Target, a MoaD/ThiS family protein from Neisseria: MITILYFGVLKQQLNTEREEINWSGGTGSELLALLNSRGGEWAQYLNTQYIFRLVINKKISSWNDIIPDNAEVGFLPPVTGG

Starting nanobody (VHH): QVQLQESGGGLVQAGGSLRLSCTTSGLTLPLVAASWFRQAPGEEREFVGAIVVRSGTTDYADSVKGRFTISRDNAKNTFYLQMNSLKTEDTAVYYCAAIARSPKDPGELYKYWGQGTQVTVSS

Structure prediction before any mutation:
């Protein structure tokens, strides 16, 4: 299980602040692809890594970093707008 | 050209089971996830479930959780949707979709769709 936190405009766009999902390991890019694969708002707003920053356990992380089990993962929108 | 071909649809009695297949071909980009959707007449396309290719992590819509299972056969480039305990409301065209990532532009996700296969559940 991992916990996903959606910050800023993403919270409104996805009508979701947080959720828990099963996770068998993998990268931030793979998590983004899983969420995007849901379609609808997820496909519309989670279609690129370039707009958001990935945070794993409160640390700004690379999209190729491994998300460990029981992690807290955040998607942060850009500070200055994007 | 990436192509997705669904098969295995048909007519089945309520309470029955059916397995759909999605065969991928023309893979010029690595797939990272695959998913199943469905669309009943007069309704919007609905997410059914997804699988992360590398890890096998699955995610399902609440309406099918516990009845449907997504799996992959690495040897055949094929994804499956096993549908058990079928209900008449499961009647729909079922679509396979795949998510790929380009090595040249790894921050972008590319989505590919199959053409759909009809599943009809009769009472």
């Amino acid at each position: 299980m991992i916990t996903i936190l959606y910050f800023g405009v993403l919270k409104q766009q996805l009508n979701t602040e947080r959720e828990e999902i099963n996770w068998s390991g993998g990268t931030g890019s793979e998590l983004l692809a899983l969420l995007n694969s849901r379609g609808g708002e997820w496909a519309q707003y989670l279609n690129t890594q370039y707009i958001f920053r990935l945070v794993i356990n409160k640390k700004i992380s690379s999209w190729n970093d491994i998300i460990p089990d029981n992690a807290e993962v955040g998607f942060l929108p850009p500070v200055t707008g994007g | 050209q990436v192509q997705l071909q669904e098969s295995g649809g048909g007519l089945v009695q309520a309470g029955g089971s059916l397995r759909l297949s999605c065969t991928t071909s023309g893979l010029t980009l690595p797939l990272v996830a695959a998913s199943w959707f469905r669309q009943a007449p007069g309704e919007e396309r609905e997410f059914v479930g997804a699988i992360v290719v590398r890890s096998g992590t699955t995610d399902y819509a609440d309406s099918v959780k516990g009845r449907f299972t997504i799996s992959r056969d690495n040897a055949k480039n094929t994804f499956y949707l096993q549908m058990n305990s079928l209900k008449t409301e499961d009647t729909a065209v079922y679509y396979c979709a795949a998510i790929a990532r380009s090595p040249k532009d790894p921050g972008e996700l590319y989505k590919y769709w199959g053409q759909g296969t009809q599943v009809t559940v009769s009472s």

The site centres on a target helix spanning Ser29 to Arg38, flanked by loops bearing Trp23 to Gly25, Thr48 to Tyr50, and Trp63. The binder's CDR2 starts against target Trp23, Ser24, Glu30, Leu34 and Arg38. Its framework covers the end of the helix, CDR1 and CDR3 meet the middle, and CDR3 also reaches the Thr48 loop. Numbering is sequential along each chain.

All structures and affinity changes here are predictions, with no experimental measurements behind them. Each round modifies the parent sequence, meaning the best design so far.

## Round 1

With I99Y, predicted affinity falls. Binder Ile99 rests against target Ala33 and Ser37, whereas tyrosine keeps only Ser37, and binder Glu108 loses its hydrogen bond to target Thr48. The ring probably fits the helix surface less well than a branched aliphatic chain.

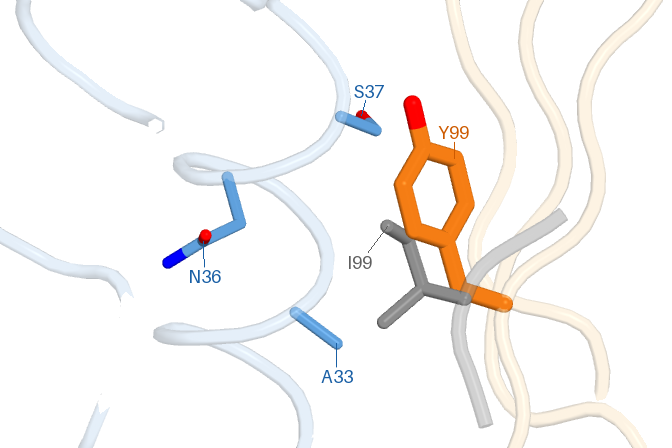
I99Y beside target Ala33, Asn36 and Ser37, with the old side chain gray, the new one orange and target residues blue. Only one of the repeated predictions is pictured each time, with dashes for its possible hydrogen bonds; the text goes by what most predictions agree on, which may be fewer bonds.

## Round 2

V52L and R101M together raise predicted affinity and enter the parent sequence. Leu52 keeps valine's contacts with target Glu30 and Leu34 and also reaches Trp23. Met101 settles against target Ser29, which arginine only grazed. Hydrogen bonds form to target Gly25 and Asn36, while backbone bonds to Gln49 and Tyr50 disappear. Fuller nonpolar packing may explain the gain, though neither substitution is isolated.

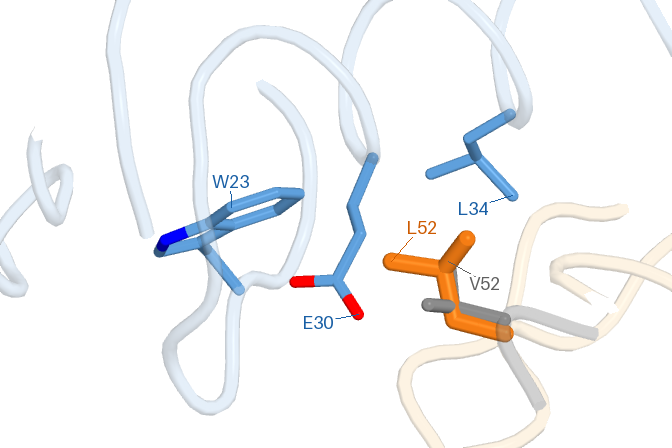
V52L with target Trp23, Glu30 and Leu34.

## Round 3

S35R, S55R and P106A bring a large fall in predicted affinity. Arg35 hydrogen-bonds to the target Ser37 backbone, and position 106 stays peripheral. Arg55 leaves target Ser24 and Gly25 for a salt bridge with Glu30, while binder Arg54 loses that bridge and binder Thr57 its bond to Ser24. The new arginine may simply displace existing interactions.

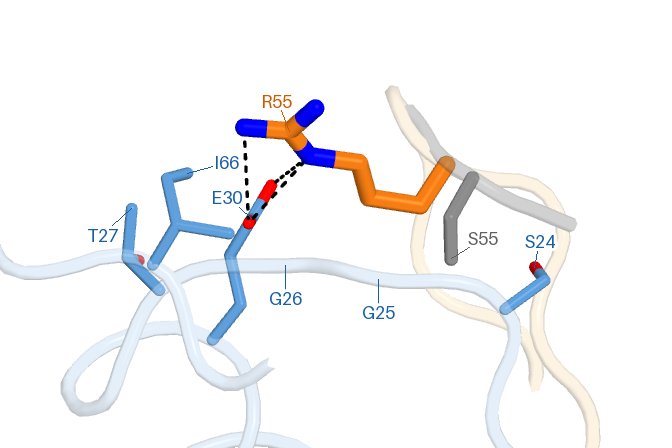
S55R near target Ser24, Gly25, Gly26 and Glu30.

## Round 4

D59K lowers predicted affinity sharply. Binder Asp59 lies against target Leu34 and forms a salt bridge with Arg38. The variant cannot be placed reliably on the target, plausibly because lysine turns that attraction into repulsion.

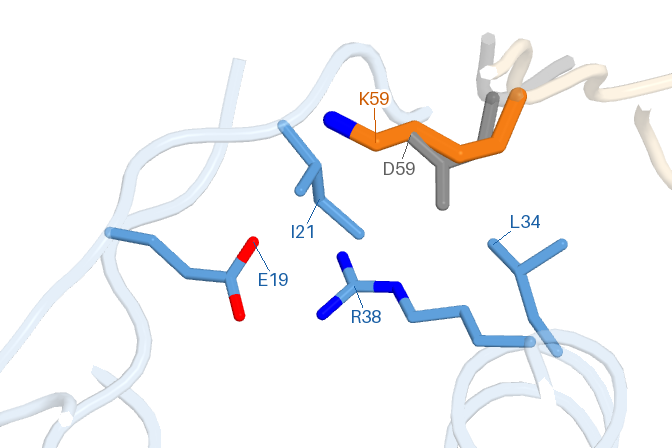
D59K beside target Leu34 and Arg38.

## Round 5

For L52K, P106S and L109Q, predicted affinity falls steeply, and no dependable binding geometry emerges. In the parent sequence, Leu52 touches target Trp23, Glu30 and Leu34, Leu109 meets target Asn36, and Pro106 is marginal. Making both leucines polar probably sacrifices packing, but their shares cannot be separated.

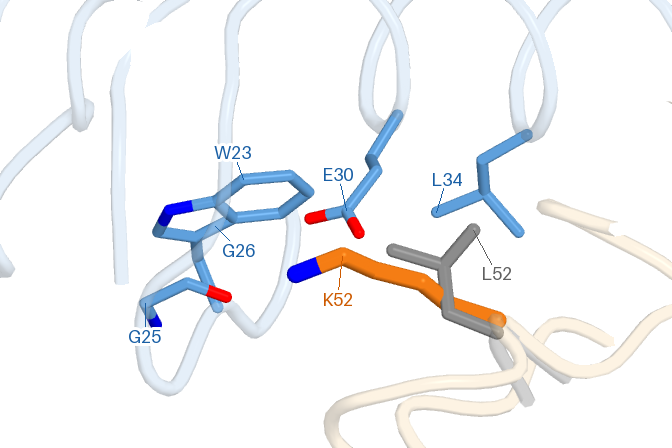
L52K among target Trp23, Glu30 and Leu34.

## Round 6

With V53M, A100L and D105N, predicted affinity rises, and all three carry forward. None of the new residues holds a steady target contact here, and position 105 gives up its hydrogen bond to target Tyr50. Bonds to target Thr48 and Asn36 also go, while binder Leu109 gains packing against target Leu32 and Ala33. CDR3 may sit better on the helix, but the contacts do not clearly explain the gain.

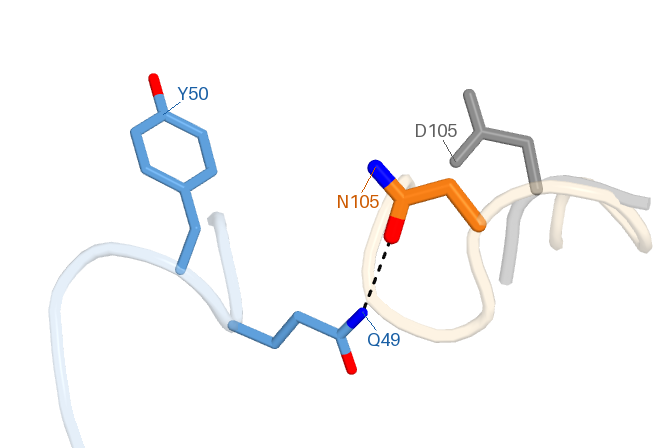
D105N near target Gln49 and Tyr50.

## Round 7

A50V, L52F and P106R send predicted affinity far down, leaving the binder's placement uncertain. Binder Ala50 and Leu52 both lie near target Leu34, so enlarging them together may crowd the helix. Arginine, replacing a proline that only brushes the target, could also disturb CDR3.

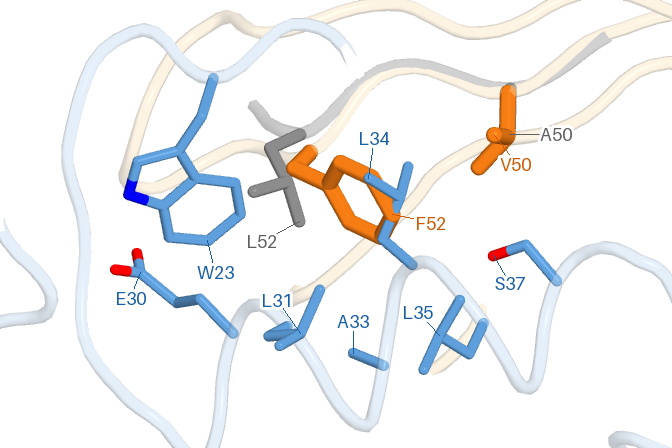
L52F and A50V laid onto the earlier design's pose, near target Trp23, Glu30, Leu34 and Ser37.

## Round 8

L52Y alone causes a large fall in predicted affinity, with no trustworthy model of the complex. The space between target Trp23, Glu30 and Leu34 accepts valine or leucine, but is probably too tight for a rigid aromatic ring.

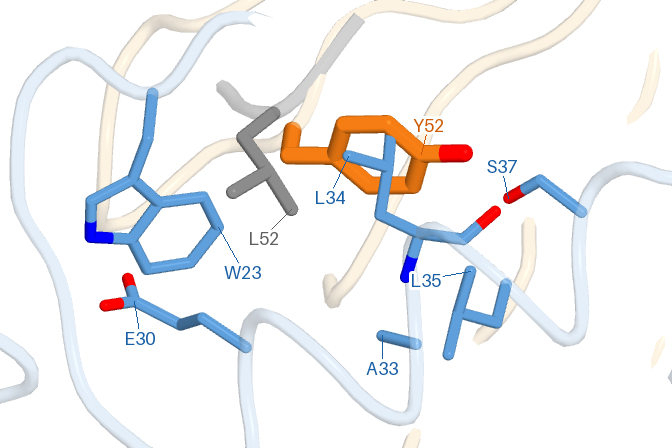
L52Y superimposed on the earlier design's pose, with target Trp23, Glu30 and Leu34.

## Round 9

After R54I and D59Y, predicted affinity falls heavily. The salt bridges to target Glu30 and Arg38 both vanish. The binder shifts, with Ile54 against target Thr27 and Glu30 and Tyr59 against Trp23 and Leu34, and its Phe37 and Phe47 leave target Arg38. New hydrogen bonds from the binder backbone to Glu30 apparently cannot replace the charge pairs.

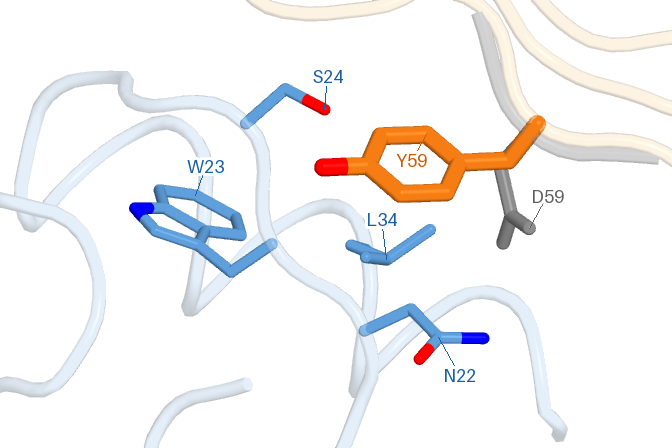
D59Y near target Trp23 and Leu34, with the old binder laid onto the new pose.

## Round 10

A33L, I51L and T57S leave predicted affinity far lower. Ser57 preserves threonine's contacts with target Trp23 and Ser24, and Leu51 makes no lasting contact. Binder Leu33 extends beyond target Ala33 to Leu34 and Ser37, but binder Val32 and Ile99 lose some helix packing. Extra bulk at 33 may hold these neighbours away.

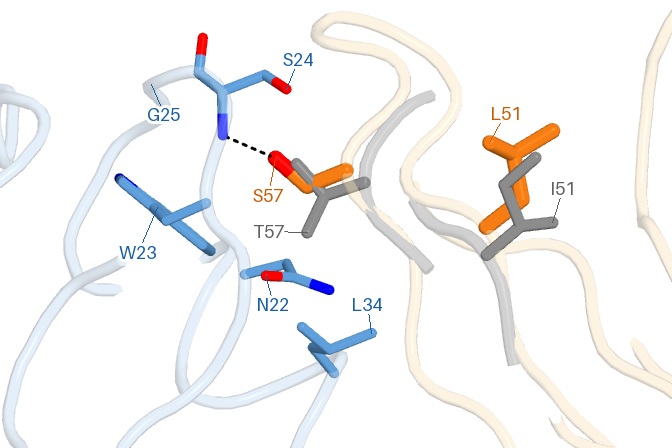
T57S and I51L with target Trp23, Ser24 and Leu34.

## Round 11

Combining S35D, A50S and N105Y greatly reduces predicted affinity. Asp35 gains a hydrogen bond to target Ser37, while Ser50 stays marginal and Tyr105 finds no steady partner. Packing is lost at target Ser24, Ala33 and Arg38. Partly burying a charge may cost more than the new bond returns.

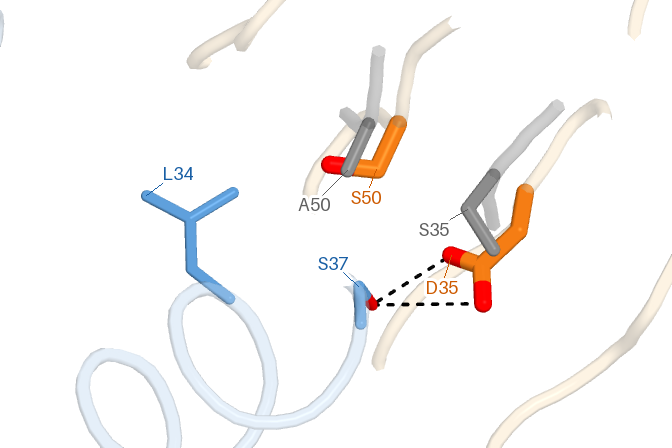
S35D and A50S beside target Leu34 and Ser37.

## Round 12

G107P raises predicted affinity and joins the parent sequence. Where glycine only skimmed the surface, proline nestles against target Ser29, Leu32 and Trp63, and binder Pro106 now meets Trp63 too. The ring supplies nonpolar surface suited to this patch and may also stiffen CDR3.

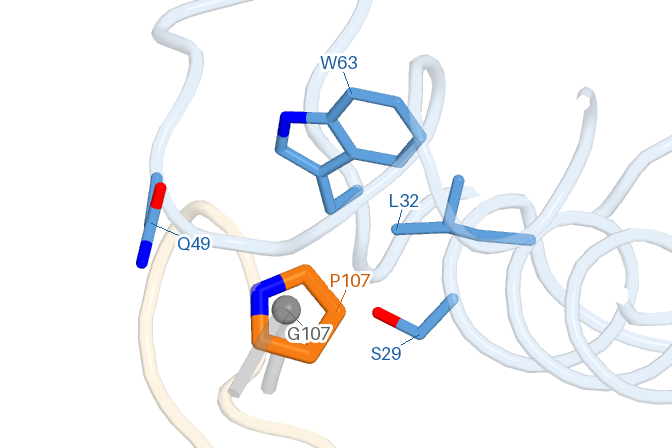
G107P with target Ser29, Leu32, Gln49 and Trp63.

## Round 13

With A34G and K104D, predicted affinity is about level, and neither is kept. Both binder positions lack steady target contacts before and after, which is consistent with the outcome.

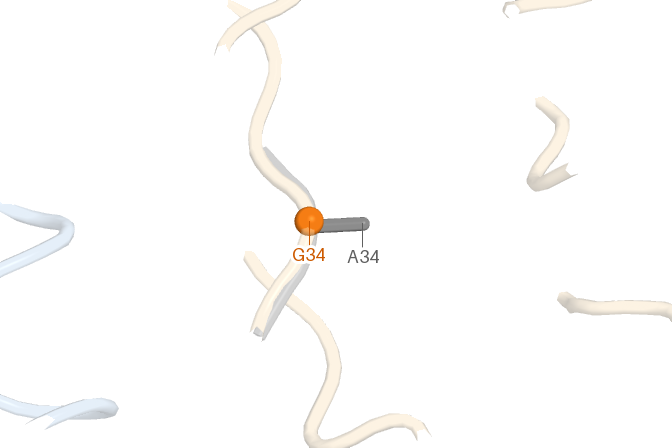
A34G, with no target residue close enough to draw.

## Round 14

Y110F leaves predicted affinity essentially unchanged. Neither ring engages the target consistently, so the hydroxyl appears unimportant to the interface. The parent sequence keeps Tyr110.

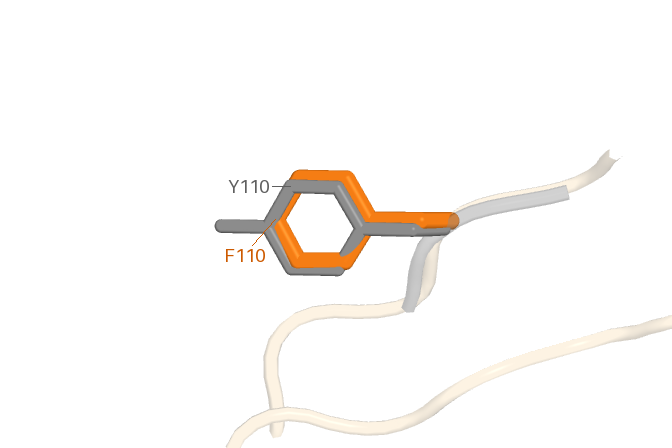
Y110F, with no target residue in drawing range.

## Round 15

S55G, D59K and P106F produce a steep fall in predicted affinity. Gly55 loses the hydrogen bond to target Gly25 and most contact with Ser24, and Phe106 scarcely reaches target Trp63. Lys59 puts a positive charge near target Arg38, supporting the repulsion inferred in round 4, though all three substitutions may contribute.

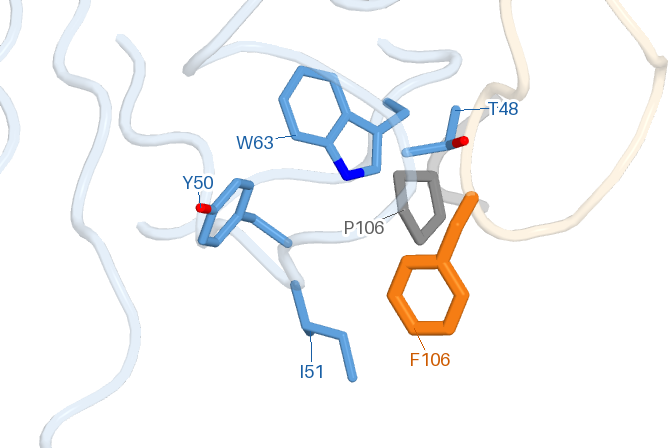
P106F near target Thr48, Tyr50 and Trp63.

## Round 16

With K104D alone, predicted affinity holds roughly steady, so the parent sequence stands. Neither side chain has a stable target partner, and the charge reversal probably faces solvent.

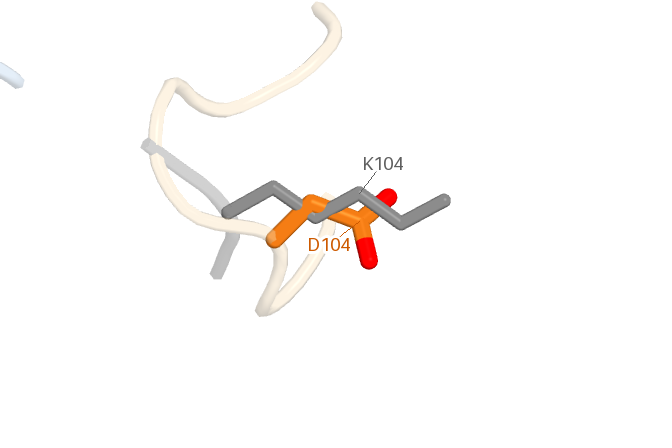
K104D, with no target residue near enough to show.

## Round 17

V32I, R54Y and T57I cut predicted affinity severely. Ile32 adds packing on target Glu30 and Ala33, but Tyr54 forfeits the Glu30 salt bridge. Ile57 still touches target Trp23 and Ser24, yet has no hydroxyl to offer the Ser24 backbone. Added nonpolar contact seems a poor exchange for these polar links.

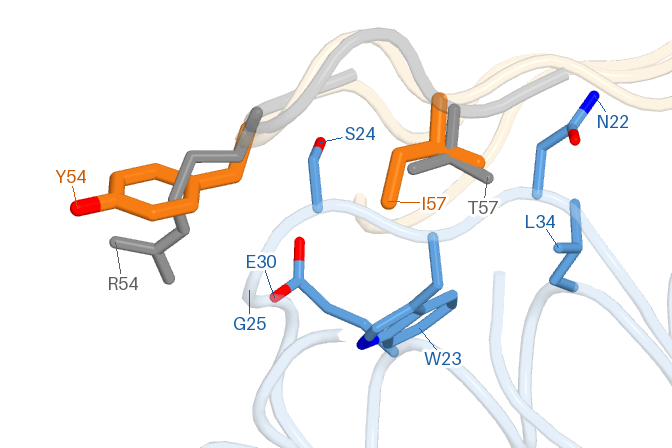
T57I and R54Y beside target Trp23, Ser24 and Glu30.

## Round 18

Under S35G and I99M, predicted affinity falls a long way, and the model settles on no reliable arrangement. Binder Ile99 had covered target Ala33, Asn36 and Ser37, with binder Ser35 just reaching Ser37. Flexible methionine may pack less snugly, and glycine may loosen its strand, but both explanations are tentative.

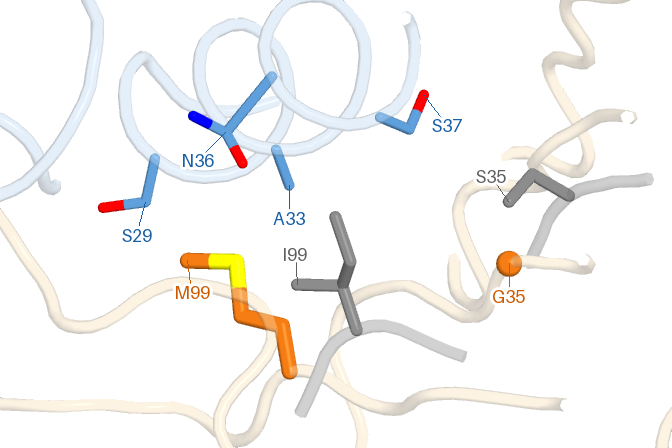
I99M and S35G near target Ala33, Asn36 and Ser37.

## Resulting design

The best design is the one from round 12: QVQLQESGGGLVQAGGSLRLSCTTSGLTLPLVAASWFRQAPGEEREFVGAILMRSGTTDYADSVKGRFTISRDNAKNTFYLQMNSLKTEDTAVYYCAAILMSPKNPPELYKYWGQGTQVTVSS

It carries V52L, V53M, A100L, R101M, D105N and G107P. Its predicted affinity is far above that of the start, and its interface is modelled with confidence.

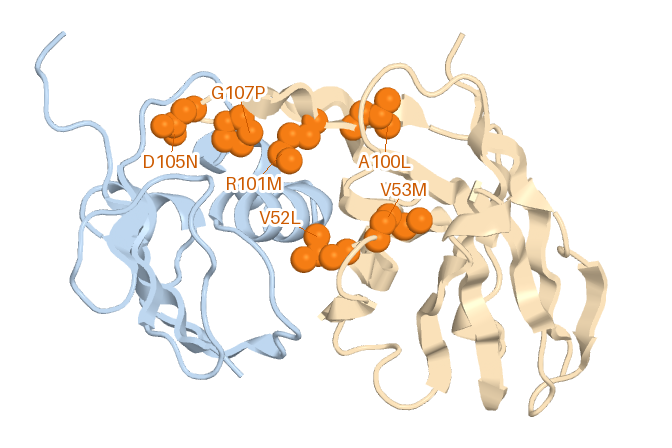
The final complex, with the target pale blue, the binder pale orange and side chains that differ from the start as orange spheres.

## What this target wants

The predictions favor complementary charges in CDR2: Arg54 for target Glu30 and Asp59 for target Arg38, although only position 59 was changed alone. Position 52 suits a medium aliphatic residue such as leucine, against target Trp23 and Leu34. Small hydroxyl-bearing residues at 55 and 57 hydrogen-bond to the target backbone at Gly25 and Ser24.

Along the helix, the favored binder keeps a small Ala33, aliphatic Ile99 and Leu109, and Met101, with the untested framework residues Phe37 and Phe47 against target Arg38. Pro107, the only individually demonstrated predicted gain, fills the patch at target Ser29, Leu32 and Trp63. Binder Asn105 and Pro106 also touch that tryptophan in the final model.

The predictions argue against lysine at binder position 59 and tyrosine at 52 or 99. Combined substitutions suggest, less firmly, avoiding charge at 35 or 52, bulk at 33, and loss of the polar CDR2 contacts. The changes tried at binder positions 34, 104 and 110 make little predicted difference.